A tyrosine, set beside a histidine in a loop and surrounded by a largely acidic surface, was the most distinctive residue of the site on the target, a DUF3052 domain-containing protein from Streptomyces. The binder was a 93-residue minibinder that faced this site with two helices. All structures and binding effects described here were computed, and none should be taken as an experimental observation.

Target sequence: MADSTGLTLARRLGFRAGQVVMEIGYHDDVDQMLREDIENVTGQLMVDEEHRGWVDVVLLWHRQDDGDLADILADAIPPLADEGYVLILTPQPGREGHVARYAIVEALPATTLAQDPTELGDWTVLRLVGPRTKY

Starting binder sequence: PSPEEISYLRQIRGLSDQIDALAAEHPKTVAKYKELVARGLAGSGEALALQAQMASYKAQIYPLPAKAHKLRVKYYKARRRVREERERQGLPQ

Computed backbone of the complex, before any changes:
């Protein structure tokens, strides 16, 4: 059932046609079916961190040894459009590289909150929201 | 930024440029292949050549995003080391 709902999962995560998605943290452990579903829904390939311009969503694959999350978010958030959001994906509890929700929350910019987690295969997804895209 | 940080960022930019160049050409190849399929020519020599080009693109681009990620991990670790050293020395951030 997970395979047949891959496209449905991207829609459940809020992806829509025309969105520009910046992907951070790609490696061979990512969920390739989700990636394809996202690109099918948006109608375009995801961009990397070198993208110049606004993005609608940051999709961040984050593992314990990927570097300082606060620094990563400090670089990733400025390109977000006003109604943009961040999805952080960390390996599920008990899997290699899992980052506890407490550690993620501690690394967030002020006024940014992690919303309800969603389990997705080998990954836990947290949506980051805040009152703010103002600089 | 430190010389180490600059080196990682430069290498990441180079990989991103490679990915961009490949990605600019690939949709043209796919579109031409789809046109041939729509004309009933999926088995033609031209369609086979386009499929080979699509396979070649996939092989060339496949390792690049992961390699760029590994360099960016190193960049963030170096960035943190420099910040921590400046803090131990009482220097401004």
């Amino acid at each position: 059932m997970a395979d047949s709902t891959g496209l449905t999962l991207a829609r459940r995560l809020g992806f829509r046609a025309g969105q520009v998605v910046m992907e951070i943290g790609y490696h061979d452990d990512v969920d390739q079916m989700l990636r394809e579903d996202i690109e099918n829904v948006t109608g375009q390939l995801m961009v990397d961190e070198e993208h110049r311009g606004w993005v609608d969503v940051v999709l961040l694959w984050h593992r314990q040894d990927d570097g300082d999350l606060a620094d990563i978010l400090a670089d990733a958030i400025p390109p977000l459009a006003d109604e943009g959001y961040v999805l952080i994906l960390t390996p599920q509890p008990g899997r290699e590289g899992h980052v506890a929700r407490y550690a993620i929350v501690e690394a967030l910019p002020a006024t940014t909150l992690a919303q309800d987690p969603t389990e997705l295969g080998d990954w836990t997804v947290l949506r980051l929201v805040g009152p703010r895209t103002k600089y | 930024p430190s010389p180490e940080e600059i080196s990682y960022l430069r290498q990441i930019r180079g990989l991103s440029d490679q990915i961009d160049a490949l990605a600019a050409e690939h949709p043209k190849t796919v579109a031409k292949y789809k046109e041939l399929v729509a004309r009933g020519l999926a088995g033609s020599g031209e369609a086979l050549a386009l499929q080979a080009q699509m396979a070649s693109y996939k092989a060339q681009i496949y390792p690049l995003p992961a390699k760029a990620h590994k360099l960016r991990v190193k960049y963030y670790k170096a960035r943190r080391r420099v910040r921590e050293e400046r803090e131990r020395q009482g220097l401004p951030q």

In the starting model, binder helix 1 lay against target Asp48 and Glu50. Helix 2 crossed the target loop formed by Gly25, Tyr26 and His27, then ran along the target's aspartates from Asp65 to Asp75. Each variant was made from, and compared with, the best design up to that point, termed the reference. All edits were made to the binder.

The edit p.Ala66Ser was predicted to be neutral. Binder Ala66, in helix 2, had rested against target Tyr26 and His27. Serine stayed against His27 and formed a hydrogen bond to it, but no longer touched Tyr26, and binder Lys70 lost its own contact with the target histidine. The new polar interaction may have just offset the lost packing. The starting design remained the reference.

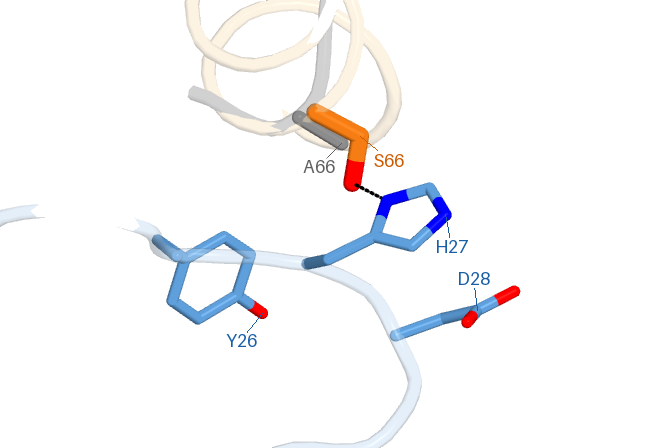
The p.Ala66Ser edit, with the old side chain in gray, the new one in orange, and target Tyr26, His27 and Asp28 in blue. Here and below, any dashes link polar atoms that lie close in one sampled model; the discussion ignores those that don't recur across predictions.

A neutral effect was also predicted for p.Arg72Lys, further along helix 2. The arginine had leaned on target Glu49 and formed salt bridges with both Glu49 and Glu50. Lysine, whose compact amino group is less able than a guanidinium group to span neighboring carboxylates, kept only the interactions with Glu49. A bridge from this position to target Glu50 therefore appeared dispensable, but the edit was not retained.

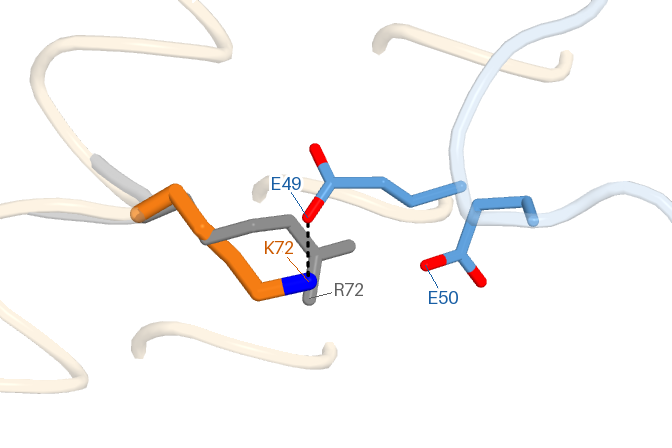
The p.Arg72Lys edit beside target Glu49 and Glu50.

The variant carrying p.Tyr76Lys was predicted to be neutral and was not carried forward. Binder Tyr76, in helix 2, had lain against target Asp71, Ile72 and Asp75 and formed a hydrogen bond with Asp75. Lysine replaced these contacts with salt bridges to target Glu49 and Asp75. Elsewhere, binder His69 lost contact with target His27, and binder Lys77 lost its packing and backbone hydrogen bond with target Asp65. The better charge match probably compensated for these losses and did little more.

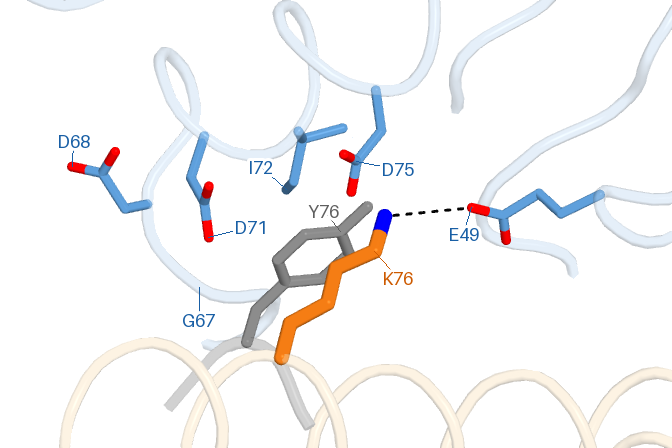
The p.Tyr76Lys edit among target Glu49, Asp71, Ile72 and Asp75.

In helix 1, p.Arg13Tyr was predicted to be deleterious. Binder Arg13 had both packed against target Glu50 and formed a salt bridge with it. Tyrosine preserved the packing but had no charge to offer, and binder Ala66 also lost contact with target Tyr26. The result suggested that covering the glutamate was a poor substitute for pairing with its charge.

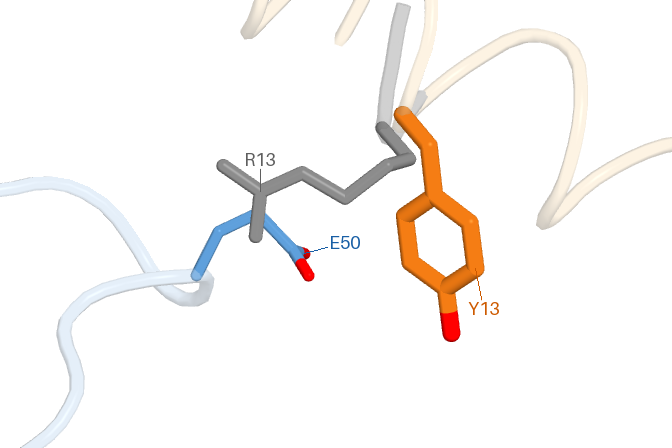
The p.Arg13Tyr edit next to target Glu50.

The prediction for p.Arg13Leu was deleterious as well. Where arginine had made a salt bridge and close contact, the shorter, nonpolar leucine only grazed target Glu50. Although leucine is generally well suited to helices, it seemed to lack both the reach and the polarity that this acidic loop favored.

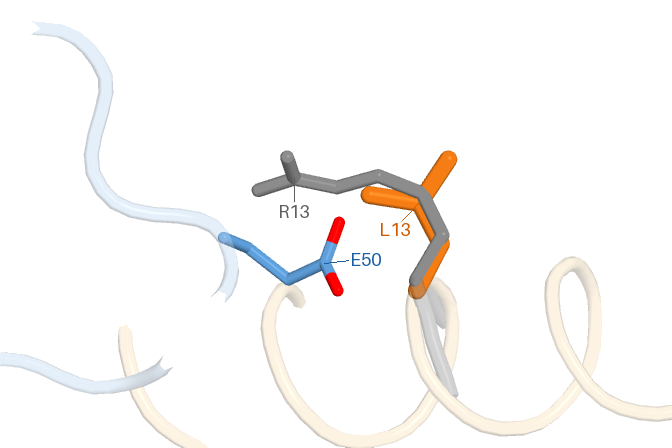
The p.Arg13Leu edit, shown with target Glu50.

At the same position, p.Arg13His was predicted to have a deleterious effect. Histidine formed a hydrogen bond to target Glu50 in place of the arginine's salt bridge and packing, and binder Ile12 lost its contact with that glutamate. Histidine is mostly uncharged at neutral pH. Aromatic, aliphatic and polar replacements had thus all removed the salt bridge, which was the simplest shared explanation for their outcomes. Arg13 stayed in the reference.

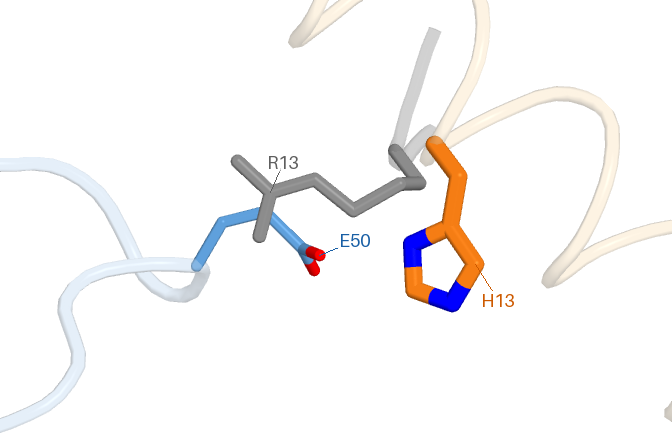
The p.Arg13His edit and target Glu50.

The helix 2 edit p.His69Thr was predicted to be strongly deleterious. Binder His69 had nestled against target Gly25, Tyr26, His27 and Asp66 and formed a hydrogen bond with Asp66, thereby linking separate loops of the target. The threonine variant could not be placed reliably on the target, so its contacts could not be interpreted. A short, beta-branched side chain presumably could neither fill the space of the imidazole ring nor reach its hydrogen-bonding partner. The histidine was kept.

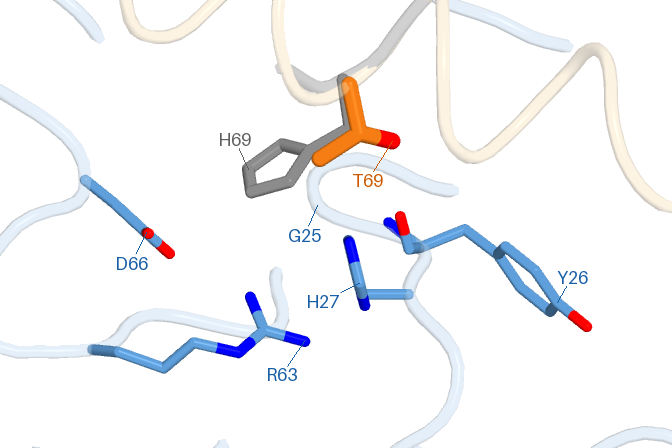
The p.His69Thr variant laid onto the pose of the reference, with target Gly25, Tyr26, His27, Arg63 and Asp66.

The helix 2 edit p.Tyr76Arg was predicted to be beneficial. Arginine gave up the tyrosine's packing against target Asp71 and Asp75 and, like lysine, formed salt bridges to target Glu49 and Asp75. Unlike lysine, it also preserved contact with target Ile72, and binder Arg80 gained a salt bridge to target Asp71. The losses elsewhere matched those of the lysine variant: binder His69 left target His27, and binder Lys77 lost its packing and backbone hydrogen bond with target Asp65.

Because lysine had been neutral, positive charge alone was unlikely to explain the gain. The longer arginine, with its flat guanidinium group, appeared to combine charge pairing with some of the packing that the ring had supplied. This variant became the reference.

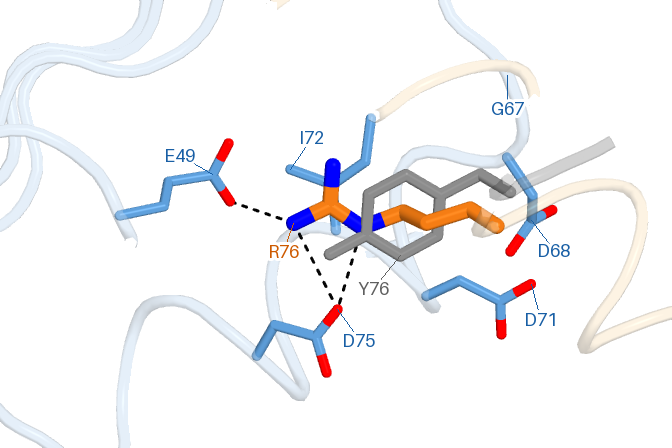
The p.Tyr76Arg edit among target Glu49, Asp71, Ile72 and Asp75.

Against the new reference, p.Ala23Ser was predicted to be neutral. Binder Ala23, in helix 1, had made only glancing contact with target Leu45, and serine did the same. The added hydroxyl group found no steady partner on the target, consistent with the lack of effect, and alanine was retained.

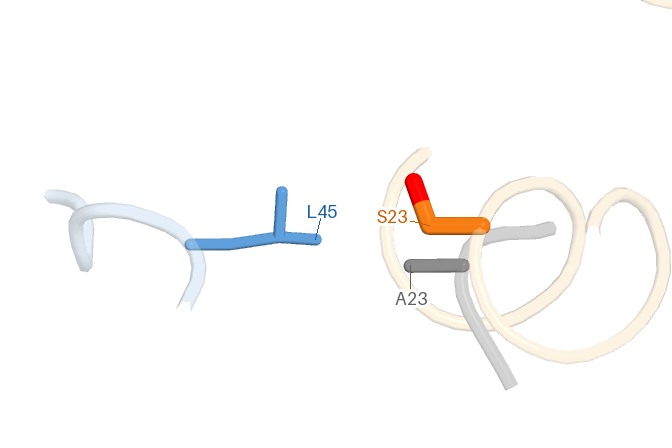
The p.Ala23Ser edit near target Leu45.

For p.Ala66Val, the predicted effect was neutral. Valine sat against target Tyr26 and His27 just as alanine had. Its extra methyl groups reached no new target residue, which suggested that there was room here for a somewhat larger side chain but little reward for one. The reference was unchanged.

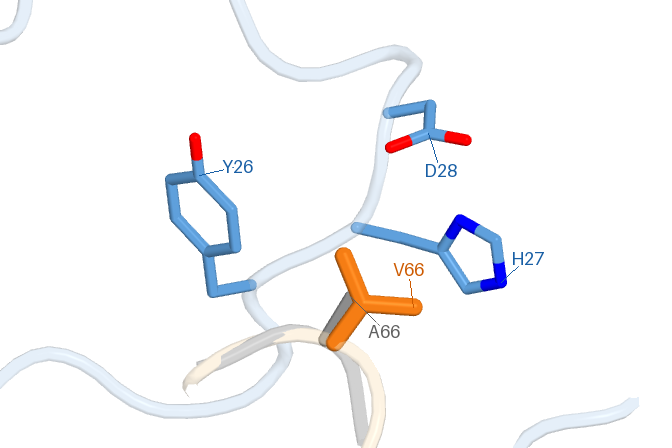
The p.Ala66Val edit beside target Tyr26, His27 and Asp28.

Shortening a helix 1 side chain with p.Ile12Ala was predicted to be neutral. Binder Ile12 had lain against target Glu50, whereas alanine made no persistent contact with the target. Meanwhile, binder Arg72 gained a salt bridge to target Asp48. Either nonpolar contact with a glutamate contributed little, or the new bridge made up for its loss. The edit was not adopted.

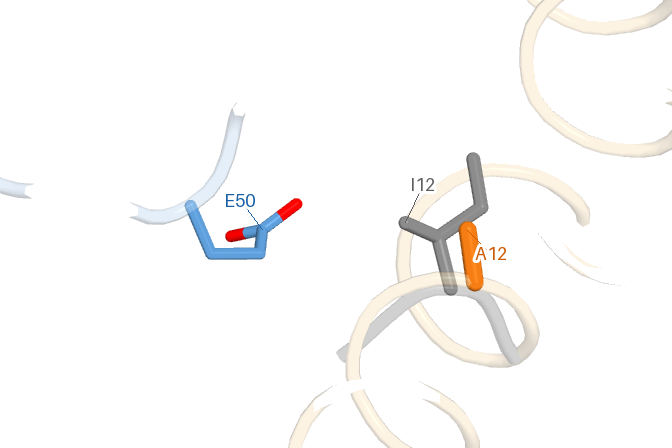
The p.Ile12Ala edit next to target Glu50.

Removal of a hydroxyl group by p.Tyr62Phe also gave a neutral prediction. In this reference, binder Tyr62 of helix 2 merely brushed target Asp28, and phenylalanine had no lasting target contact. The hydroxyl group seemed to contribute little in that setting, and tyrosine remained in place.

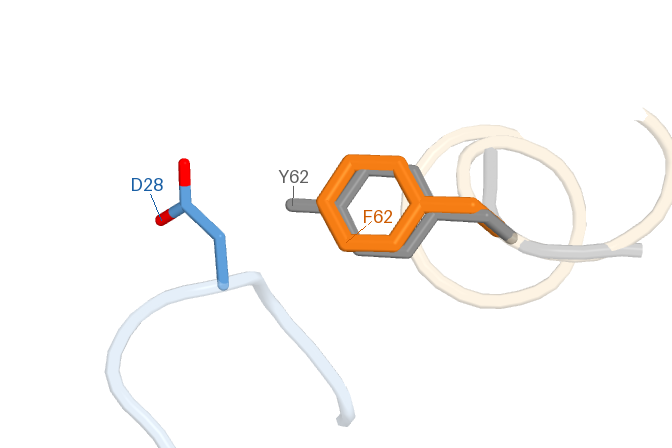
The p.Tyr62Phe edit near target Asp28.

The p.Ala66Pro variant was predicted to be neutral and was set aside. Proline maintained the alanine's contacts with target Tyr26 and His27, although binder His69 no longer touched Tyr26. Proline often disturbs helices, and the contacts did not explain why it was tolerated here. Together with the serine and valine variants, it marked binder position 66 as accepting a range of small side chains.

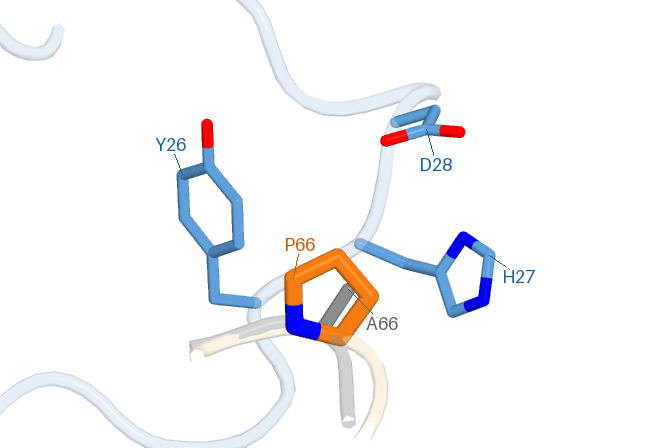
The p.Ala66Pro edit with target Tyr26, His27 and Asp28.

One residue earlier in helix 2, p.Pro65Leu was predicted to be beneficial. Both proline and leucine rested against target Tyr26, and the differences in contacts arose elsewhere. Binder His26 came to lie against target Leu45, and binder Lys58 formed a salt bridge with target Glu39. Less favorably, binder Asp20 approached the like charge of target Asp48, and binder His69 lost contact with target Tyr26.

Leucine offers an aromatic ring a larger nonpolar surface and restores the backbone amide hydrogen that proline lacks. It may therefore have improved local packing, allowed a more regular helix that settled differently on the target, or both. The variant became the reference, which now carried p.Pro65Leu + p.Tyr76Arg.

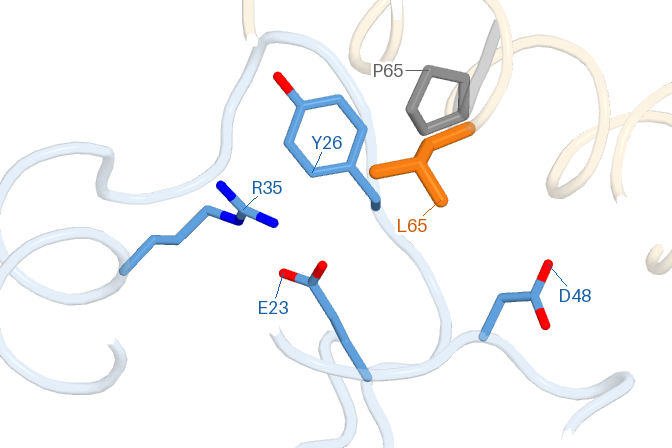
The p.Pro65Leu edit among target Glu23, Tyr26, Arg35 and Asp48.

The charge reversal p.Lys70Glu was predicted to be neutral. Binder Lys70, in helix 2, had leaned on target His27, and glutamate kept that contact while adding a hydrogen bond to the histidine. The lysine had formed no salt bridge with the target, which may explain why its charge could be reversed despite the acidity of the site. The reference kept lysine.

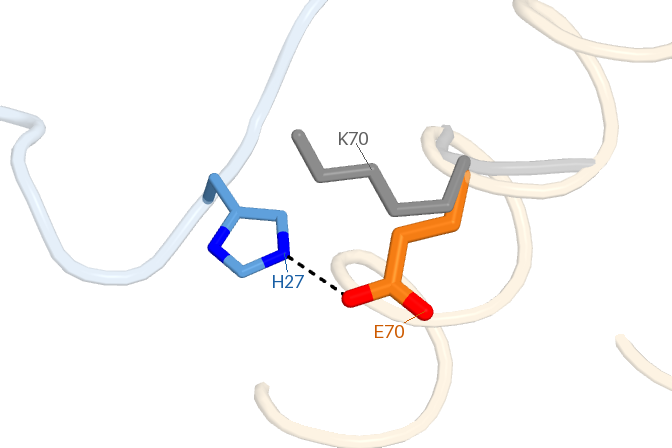
The p.Lys70Glu edit beside target His27.

Introducing a ring into helix 1 with p.Ala23Tyr was predicted to be deleterious. Tyrosine packed against target Leu45, which alanine had scarcely reached, and binder His69 regained contact with target Tyr26. However, the contact between binder His26 and target Leu45 disappeared, as did the salt bridge between binder Lys58 and target Glu39. Since the small serine had been tolerated earlier, the bulky ring may have shifted the binder away from the arrangement that accompanied Leu65. The edit was discarded.

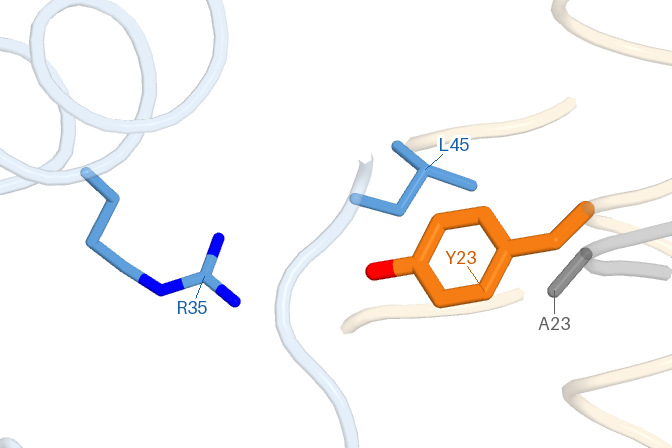
The p.Ala23Tyr edit with target Arg35 and Leu45.

Near the start of helix 1, p.Ile6Met was predicted to be neutral. Neither isoleucine nor methionine made sustained contact with the target, so an exchange between these nonpolar residues had no evident route to affect the interface. It was not carried forward.

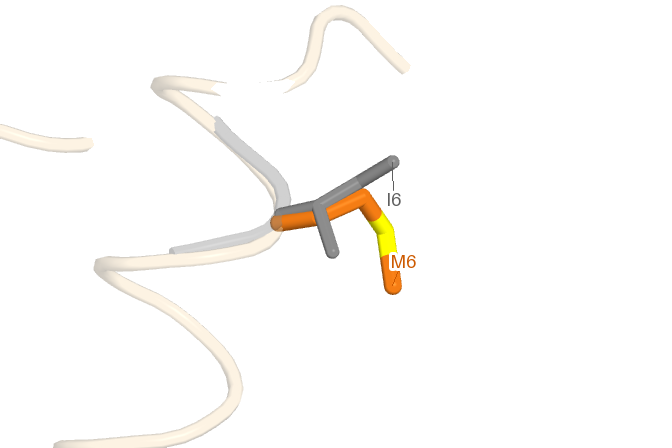
The p.Ile6Met edit, with no target residue close enough to be drawn.

The best design overall was p.Pro65Leu + p.Tyr76Arg. Relative to the starting design, the combination was predicted to be strongly beneficial, and its interface was modelled with confidence.

Final binder sequence: PSPEEISYLRQIRGLSDQIDALAAEHPKTVAKYKELVARGLAGSGEALALQAQMASYKAQIYPLLAKAHKLRVKYRKARRRVREERERQGLPQ

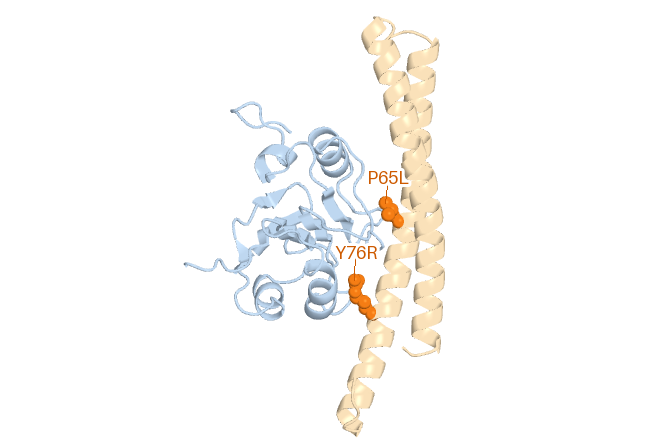
The whole final complex, with the target in pale blue, the binder in pale orange, and the side chains introduced by p.Pro65Leu + p.Tyr76Arg as orange spheres.

Taken together, the predictions favored a binder that fitted the loop around target Tyr26 and presented long, positive side chains to the surrounding carboxylates. At that loop, they favored histidine at binder position 69, reaching from target Gly25 to Asp66, and leucine over proline at position 65. Arginine was preferred at binder position 13, opposite target Glu50, and at position 76, where it paired with target Glu49 and Asp75 while touching Ile72. Binder Lys58, Arg79, Arg80 and Arg83 supplied further salt bridges, and Ser16 a hydrogen bond, although none of these was varied.

The models were more permissive elsewhere on the binder, accepting small residues at position 66, either charge at 70, lysine at 72, alanine at 12 and methionine at 6. Tolerance at binder position 62 was less certain: phenylalanine was tried before Leu65 was introduced, and in the final model Tyr62 lay against target Tyr26 and Gln32 and formed a hydrogen bond with target Arg35. The binder changes that the predictions disfavored were an uncharged residue at position 13, a bulky ring at position 23 and, most of all, threonine in place of His69.